# Designing a minibinder against an OmpA family protein

The site on this OmpA family protein from Betaproteobacteria poses a problem of mixed chemistry. A helix face of alanines and valine offers only small nonpolar side chains, while charged residues, loops and an exposed strand edge surround it. A binder has to cover the nonpolar patch while accommodating the polar groups around it.

Target sequence: MKQLMLYGLVCGLLLGCAGNRARTLDPAVQAAQEKAAAEKAVLEKKIETNMAIDPNFIPFQKLSPKLDDIGKGQLLRLLPRLKASKAIVVRGYCYRGDIGNAKAASQARAVEVKDFMTKAGIPENHITVRFDTGRKLHGVQLHYK

Starting binder, 82 residues: SRDVEDFIRGLRQMLEDFKASGAGSPEAKRNILDDFRSYAKAVLNSSDIEGGPDEPAMDFSPEDKAELIQVLEDLMREAESQ

The predicted pose of the binder on its target:
């Protein structure tokens, strides 16, 4: 493909070993690209760390029902497995010893994950939403076959 | 019901905690607004949640849902003003 693009520039330009001319970037563009790559690498490392502990447990911040970018990234990696299943249980966890509205938070976490999955194309009738406030956990556990 | 009262009390406590430690922070404001939006979504989808024998799901009447959504909207408006 790149060699075909180089041949396509035959009008007034030579091709040869000069195929890397597009790599001389403005320093500001290079800095932005390096920052974006570093941020992506940090995100990917956090996702890999979570999945090494339990790929089917999506951690949530203790005081928030929000599905963050780490959780979304983990769900994206699970999508092929989730799409292959006809029965998925989404169980939200928020320990009642940690916050007073734990029932609401555990349910909101599960709803956030279900919403992500349905927007990604998983049928709603494949998904059952549960919650638990008794375990000392903050996140969403997936069970599927 | 007690579930509604506990929910509202928890929501109001979240706002008070934000005012005490997060006011003036754009990131803290964004986070609490996102949290309130997540709770609103849960209220609107509450009939789809299954409880267990020891812990029944929050089952809100249409009137309860309307009250909770109004409370969440008011809290979001107040958080935005900080």
């Amino acid at each position: 493909m790149k060699q075909l693009m180089l041949y396509g520039l035959v009008c007034g330009l030579l091709l040869g070993c000069a195929g890397n001319r597009a790599r001389t970037l403005d320093p500001a563009v290079q800095a932005a690209q390096e920052k974006a790559a570093a941020e992506k690498a940090v995100l990917e490392k956090k996702i890999e760390t979570n999945m090494a502990i339990d790929p089917n447990f999506i951690p949530f911040q203790k005081l928030s029902p929000k599905l963050d970018d780490i959780g979304k990234g983990q769900l994206l990696r699970l999508l092929p497995r989730l799409k292959a299943s006809k029965a998925i249980v989404v169980r939200g966890y928020c320990y009642r010893g940690d916050i007073g509205n734990a029932k609401a938070a555990s349910q909101a976490r599960a709803v956030e994950v279900k919403d992500f999955m349905t927007k990604a194309g998983i049928p709603e009738n494949h998904i059952t939403v549960r919650f638990d406030t008794g375990r000392k956990l903050h996140g969403v556990q997936l069970h599927y076959k | 019901s007690r579930d509604v009262e506990d929910f509202i009390r928890g929501l109001r406590q979240m706002l008070e905690d934000f005012k005490a430690s997060g006011a003036g922070s754009p990131e803290a404001k964004r986070n609490i607004l996102d949290d309130f939006r997540s709770y609103a979504k849960a209220v609107l989808n509450s009939s789809d949640i299954e409880g267990g024998p020891d812990e029944p799901a929050m089952d809100f009447s249409p009137e309860d849902k309307a009250e909770l959504i109004q409370v969440l909207e008011d809290l979001m408006r107040e958080a935005e003003s900080q």

The structures here are modeled, so every effect on binding is a prediction rather than a measurement.

At the start, the binder's second helix lies against the target helix bearing A104, A108 and V111. The binder loop that follows runs along the target strand at V129, and the first helix reaches target K103 and A104. Each variant carries one swap in the binder and is compared with the parent, the best design so far.

## 1. E50D

E50D shortens an acidic side chain in the binder loop, and predicted affinity is essentially unchanged. The glutamate rests against target R130 and forms a salt bridge with it. Aspartate gives up both interactions but keeps the backbone hydrogen bond to target V129. The salt bridge therefore seems dispensable, although a new contact between binder P53 and target D132 may compensate. The swap is not kept.

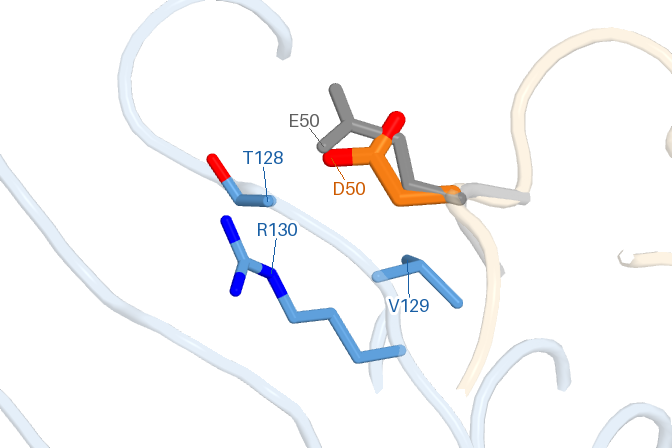
E50D beside target T128, V129 and R130, with the old side chain in gray, the new one in orange and target residues in blue. Each close-up shows one of several predicted models, with close polar atoms joined by dashes; the text follows the consensus of the predictions, so the two can differ.

## 2. D3T

With D3T in the first helix, predicted affinity falls sharply. The aspartate pairs with target K103, whereas neutral threonine finds no lasting partner. A new salt bridge between binder E55 and target R96 does not make up the difference, which suggests that a negative charge beside K103 is particularly valuable.

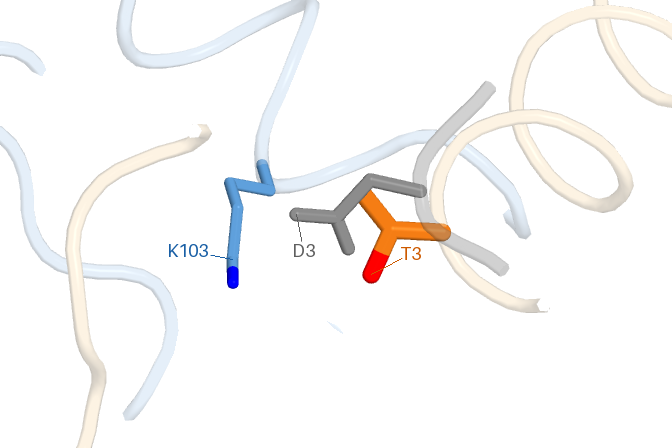
D3T with target K103.

## 3. G51A

G51A adds a methyl group to the loop, and the variant is predicted to bind far worse. The glycine only grazes target F131, and the alanine variant cannot be placed reliably on the target, so there are no new contacts to compare. Glycine may matter here because it permits backbone angles that other residues disfavor.

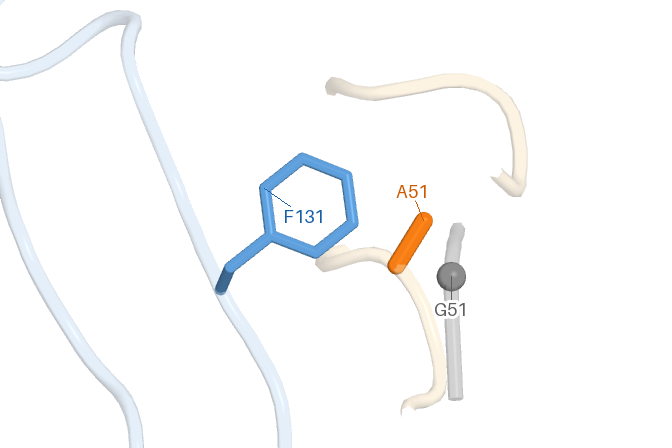
G51A with target F131.

## 4. D48P

D48P puts proline at the end of the second helix, and predicted affinity falls. The salt bridge to target K114 disappears, and the neighboring loop changes its strand pairing: binder E50 trades its backbone hydrogen bond with target V129 for one with F131. Binder I49 also leaves target V111. Either the missing charge or proline's constrained backbone could be responsible.

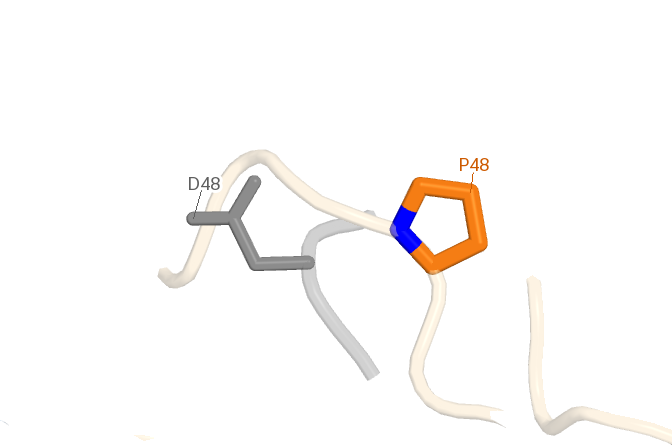
D48P, with the old binder laid onto the new pose and no target residue close enough to draw.

## 5. E55A

The loop variant E55A is predicted to bind much worse. In the parent, the glutamate lies against target K103, F131 and T133 and hydrogen-bonds to both the side chain and backbone of T133. The variant has no dependable binding pose. Alanine lacks both the reach and the carboxylate for those interactions, so the loop plausibly loses an anchor.

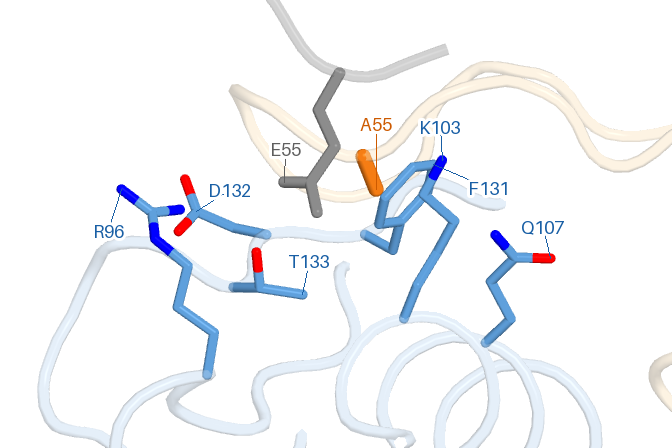
E55A laid onto the parent's pose, with target R96, K103, Q107, F131, D132 and T133.

## 6. G51P

G51P replaces the loop glycine with proline, and predicted affinity falls steeply. The new residue makes a backbone hydrogen bond to target R130, but other contacts give way, including the salt bridge from binder D48 to target K114 and the packing of binder E55 against target T133. Since alanine also fares badly, this position probably needs glycine's small size or backbone freedom.

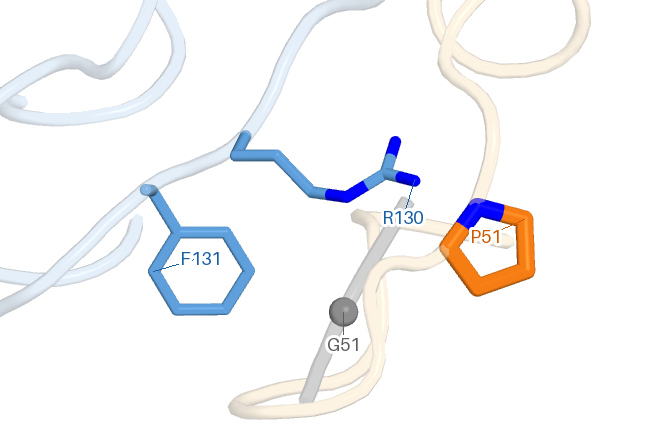
G51P with target R130 and F131.

## 7. D6N

D6N turns an acid into an amide in the first helix, and predicted affinity rises. Both side chains merely brush target N101. Elsewhere, binder K41 and E50 lose packing against target E112 and R130, respectively, while keeping their salt bridges. These contacts do not explain the gain, though removing a negative charge one turn from binder D3 might ease repulsion within the helix. This variant becomes the parent.

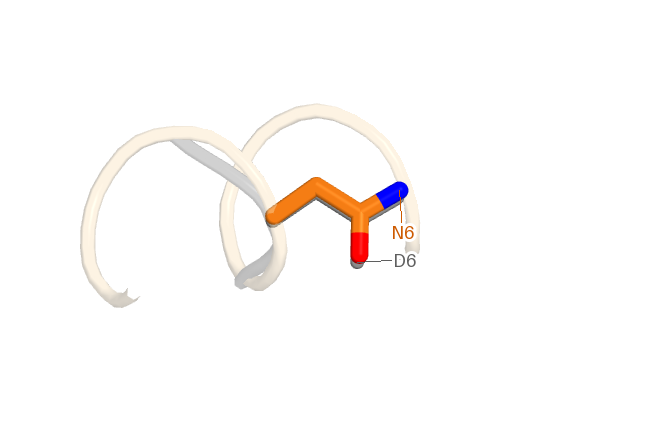
D6N, with no target residue close enough to draw.

## 8. K41Q

K41Q neutralizes a lysine in the second helix, and the variant is predicted to bind far worse. The lysine lies across target V111 and forms salt bridges with E112 and D115, while glutamine keeps only a glancing contact with V111. Attraction to the acidic pair appears to outweigh any repulsion from nearby target K119.

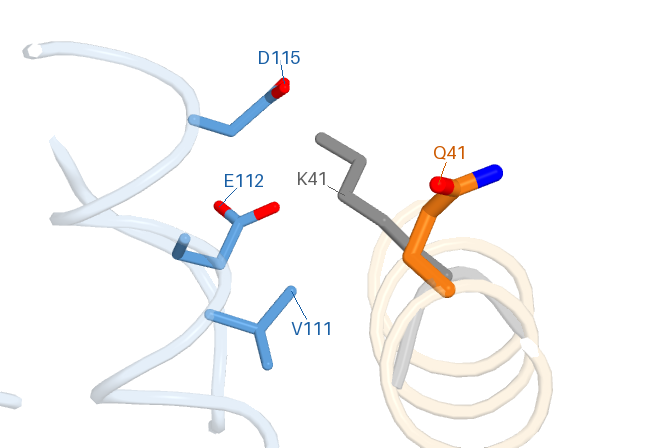
K41Q with target V111, E112 and D115.

## 9. D17E

When D17E lengthens an acidic side chain in the first helix, predicted affinity falls. Neither residue has a persistent contact with the target, and the only change seen at the interface is that binder K41 again rests against target E112. The contacts leave this loss unexplained.

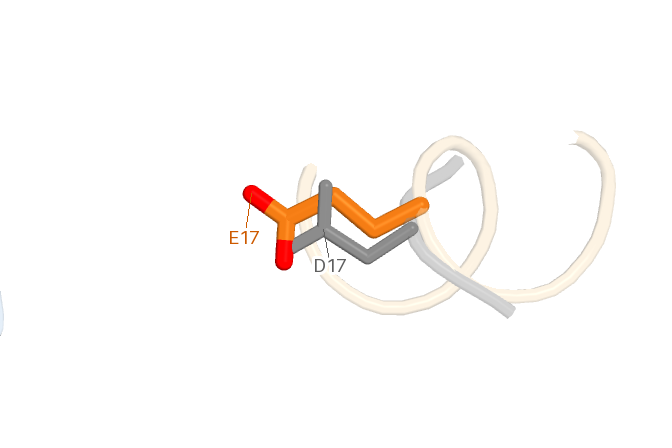
D17E, with no target residue near enough to show.

## 10. P56M

The loop swap P56M brings a large fall in predicted affinity. The backbone hydrogen bond to target K103 survives, but methionine adds no contact, and neighboring binder E55 stops packing against that lysine. Proline's ring may hold the loop in a shape suited to binding, which a flexible methionine would do less well.

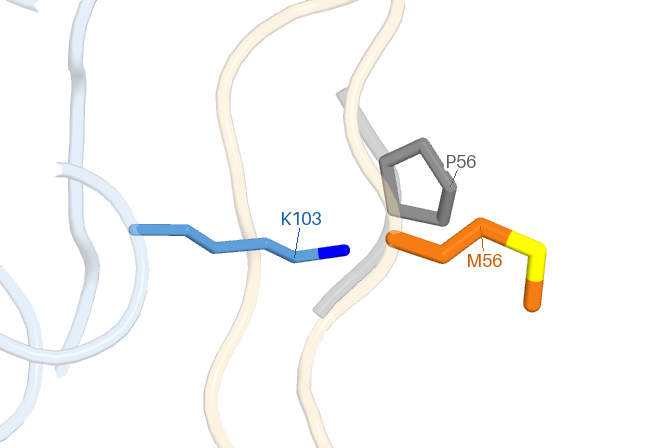
P56M with target K103.

## 11. I49L

I49L moves a side-chain branch at the start of the loop, and the variant is predicted to bind worse. Isoleucine fits among target Q107, V111, V129 and F131, and leucine keeps all but Q107. Next door, binder E50 loses its backbone hydrogen bond to V129, while new contacts appear farther along the loop. Isoleucine's shape may help align the loop with the target strand.

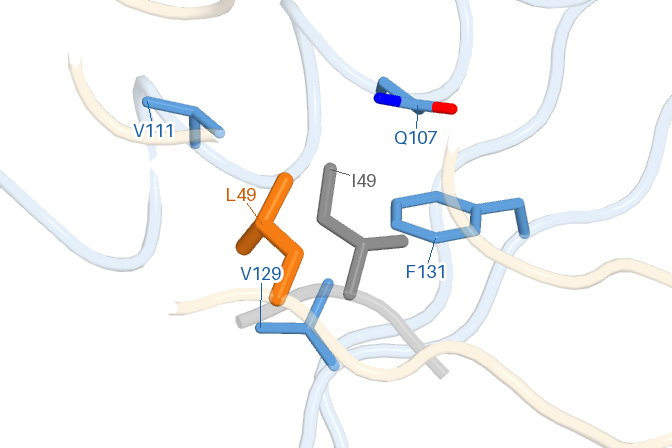
I49L with target Q107, V111, V129 and F131.

## 12. A42M

With A42M in the second helix, predicted affinity rises sharply. Alanine reaches only target A108, whereas methionine extends across A104, Q107 and A108. The target's small alanines probably leave room that a long, flexible side chain can fill, burying more nonpolar surface. This variant, carrying both D6N and A42M, becomes the parent.

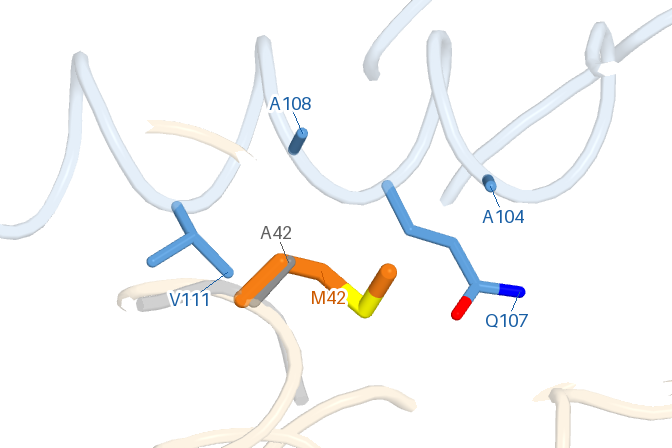
A42M with target A104, Q107, A108 and V111.

## 13. L44E

L44E adds a charge to the second helix, and predicted affinity holds about level. Neither leucine nor glutamate engages the target consistently, which probably explains why so large a chemical change is tolerated. Binder E55 loses its packing against target K103 without evident cost. The parent keeps its leucine.

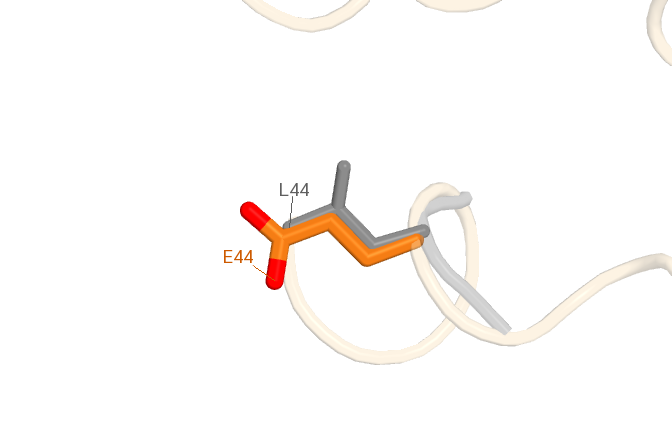
L44E, with no target residue close enough to draw.

## 14. E50L

E50L makes an acidic loop position nonpolar, and the variant is predicted to bind much worse. Glutamate touches target T128, pairs with the V129 backbone and forms a salt bridge with R130. Leucine holds none of these, and the binder shifts, also losing second-helix contacts with target S64, V111 and E112. Given that aspartate is tolerated in an earlier parent, the need may be for an acidic or polar residue compatible with strand pairing.

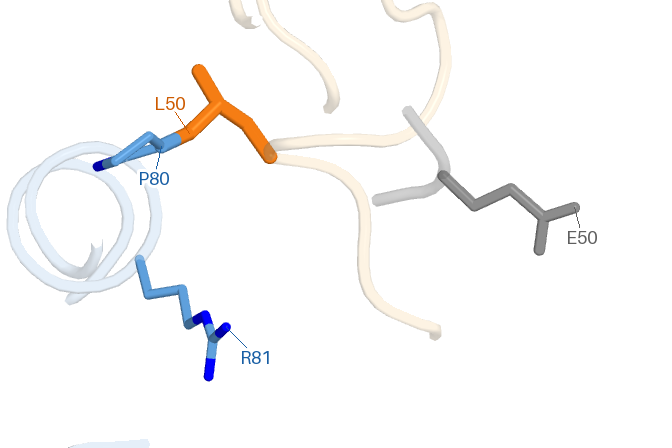
E50L, with the old binder laid onto the new pose and target P80 and R81 drawn.

## 15. F7M

The first-helix variant F7M is predicted to bind about as well as the parent. Methionine takes over phenylalanine's contact with target A104, and the rest of the interface is undisturbed. Covering that alanine's methyl group apparently does not require an aromatic ring. The swap is not carried forward.

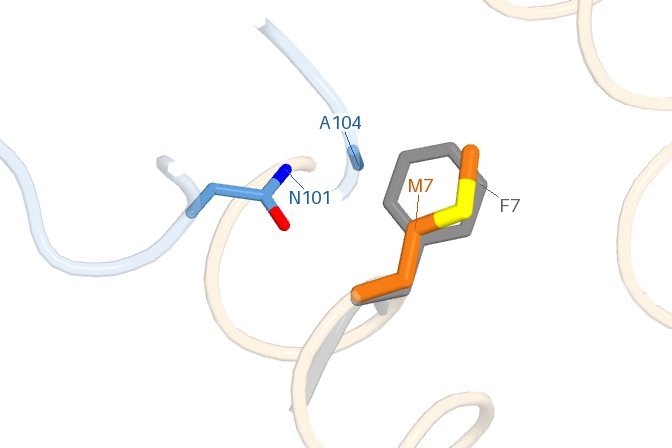
F7M with target N101 and A104.

## 16. S38A

S38A removes a hydroxyl from the second helix, leaving predicted affinity much the same. Serine sits against target P65 and E112 and hydrogen-bonds to the latter. Alanine loses the bond but still touches both residues, suggesting that fit matters more here than the hydroxyl does. The parent retains serine.

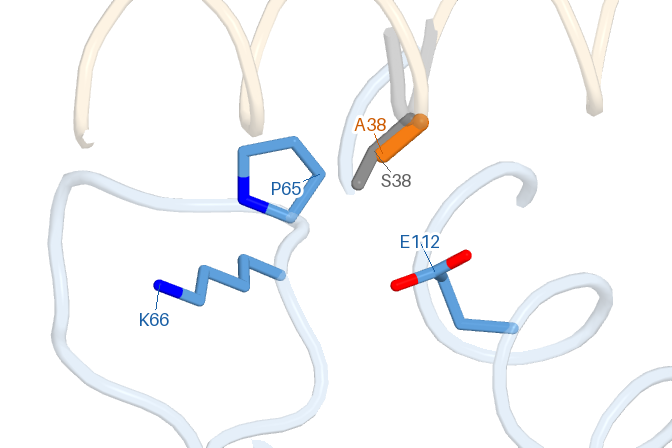
S38A with target P65, K66 and E112.

## 17. F7D

F7D puts an acid in place of the first helix's aromatic contact, and predicted affinity falls steeply. Phenylalanine covers target A104, but no trustworthy pose emerges with aspartate. As methionine is tolerated, the likely requirement is nonpolar bulk. A short carboxylate would be costly to remove from water beside an alanine.

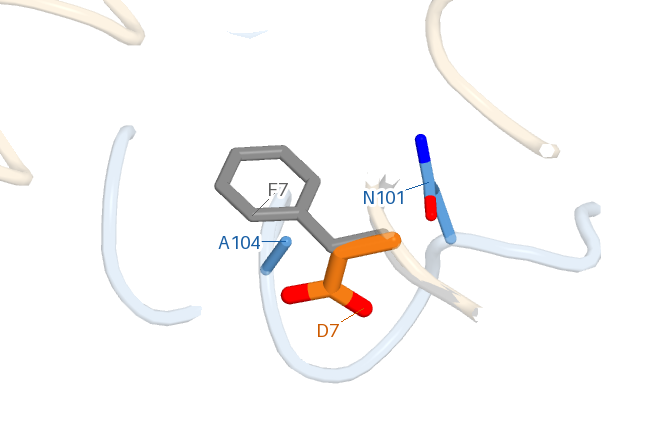
F7D laid onto the parent's pose, with target N101 and A104.

## 18. S38Y

S38Y introduces a large ring into the second helix, and the variant is predicted to bind far worse. Tyrosine still touches target P65 and E112, adds K66 and L67, and exchanges the hydrogen bond to E112 for one to the L67 backbone. Farther along the helix, however, binder N45 leaves target V111 and binder D48 loses its salt bridge to target K114. The ring may prevent the helix from seating along its full length.

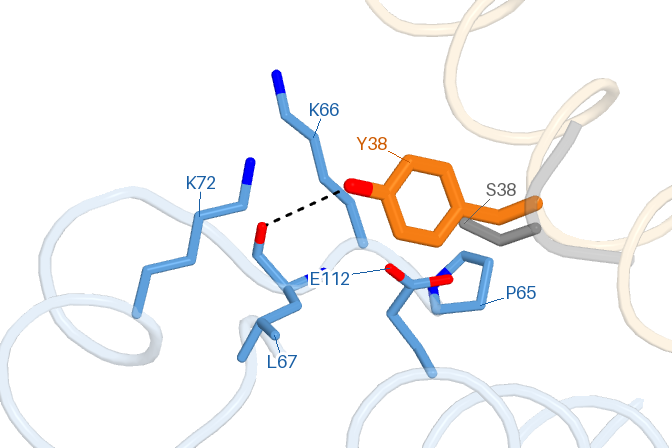
S38Y with target P65, K66, L67, K72 and E112.

## The resulting design

The best design carries D6N and A42M and is predicted to bind far better than the starting binder, with a confidently modeled interface.

Final sequence: SRDVENFIRGLRQMLEDFKASGAGSPEAKRNILDDFRSYAKMVLNSSDIEGGPDEPAMDFSPEDKAELIQVLEDLMREAESQ

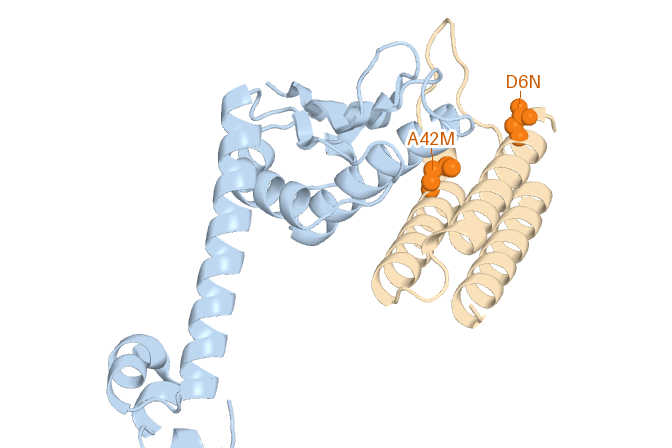
The final complex, with the target in pale blue, the binder in pale orange and the D6N and A42M side chains as orange spheres.

## What this target wants from a binder

The predictions favor nonpolar coverage of the target helix around A104, A108 and V111. Methionine at binder position 42 gives the largest gain, position 7 accepts phenylalanine or methionine, and position 49 prefers isoleucine to leucine. Binder Y39 and M58 also cover this helix, and binder N31, D34 and D35 meet the target loop from S64 to K66, but these positions are untested.

Around that patch, the predictions favor complementary charges: binder D3 for target K103, binder K41 for target E112 and D115, and probably binder D48 for target K114. Asparagine is preferred to aspartate at binder position 6, for reasons the contacts do not reveal. In the binder loop, the favored pattern is an acid at 50 with its backbone paired to target V129, glycine at 51, glutamate at 55 reaching target T133, and proline at 56.

The swaps to avoid, on these predictions, are those that neutralize binder positions 3 or 41, put an acid at 7, place proline at 48 or leucine at 50, or replace G51, E55 or P56 as tried here. Position 38 is best kept small: tyrosine there touches more of the target, yet predicted affinity falls sharply.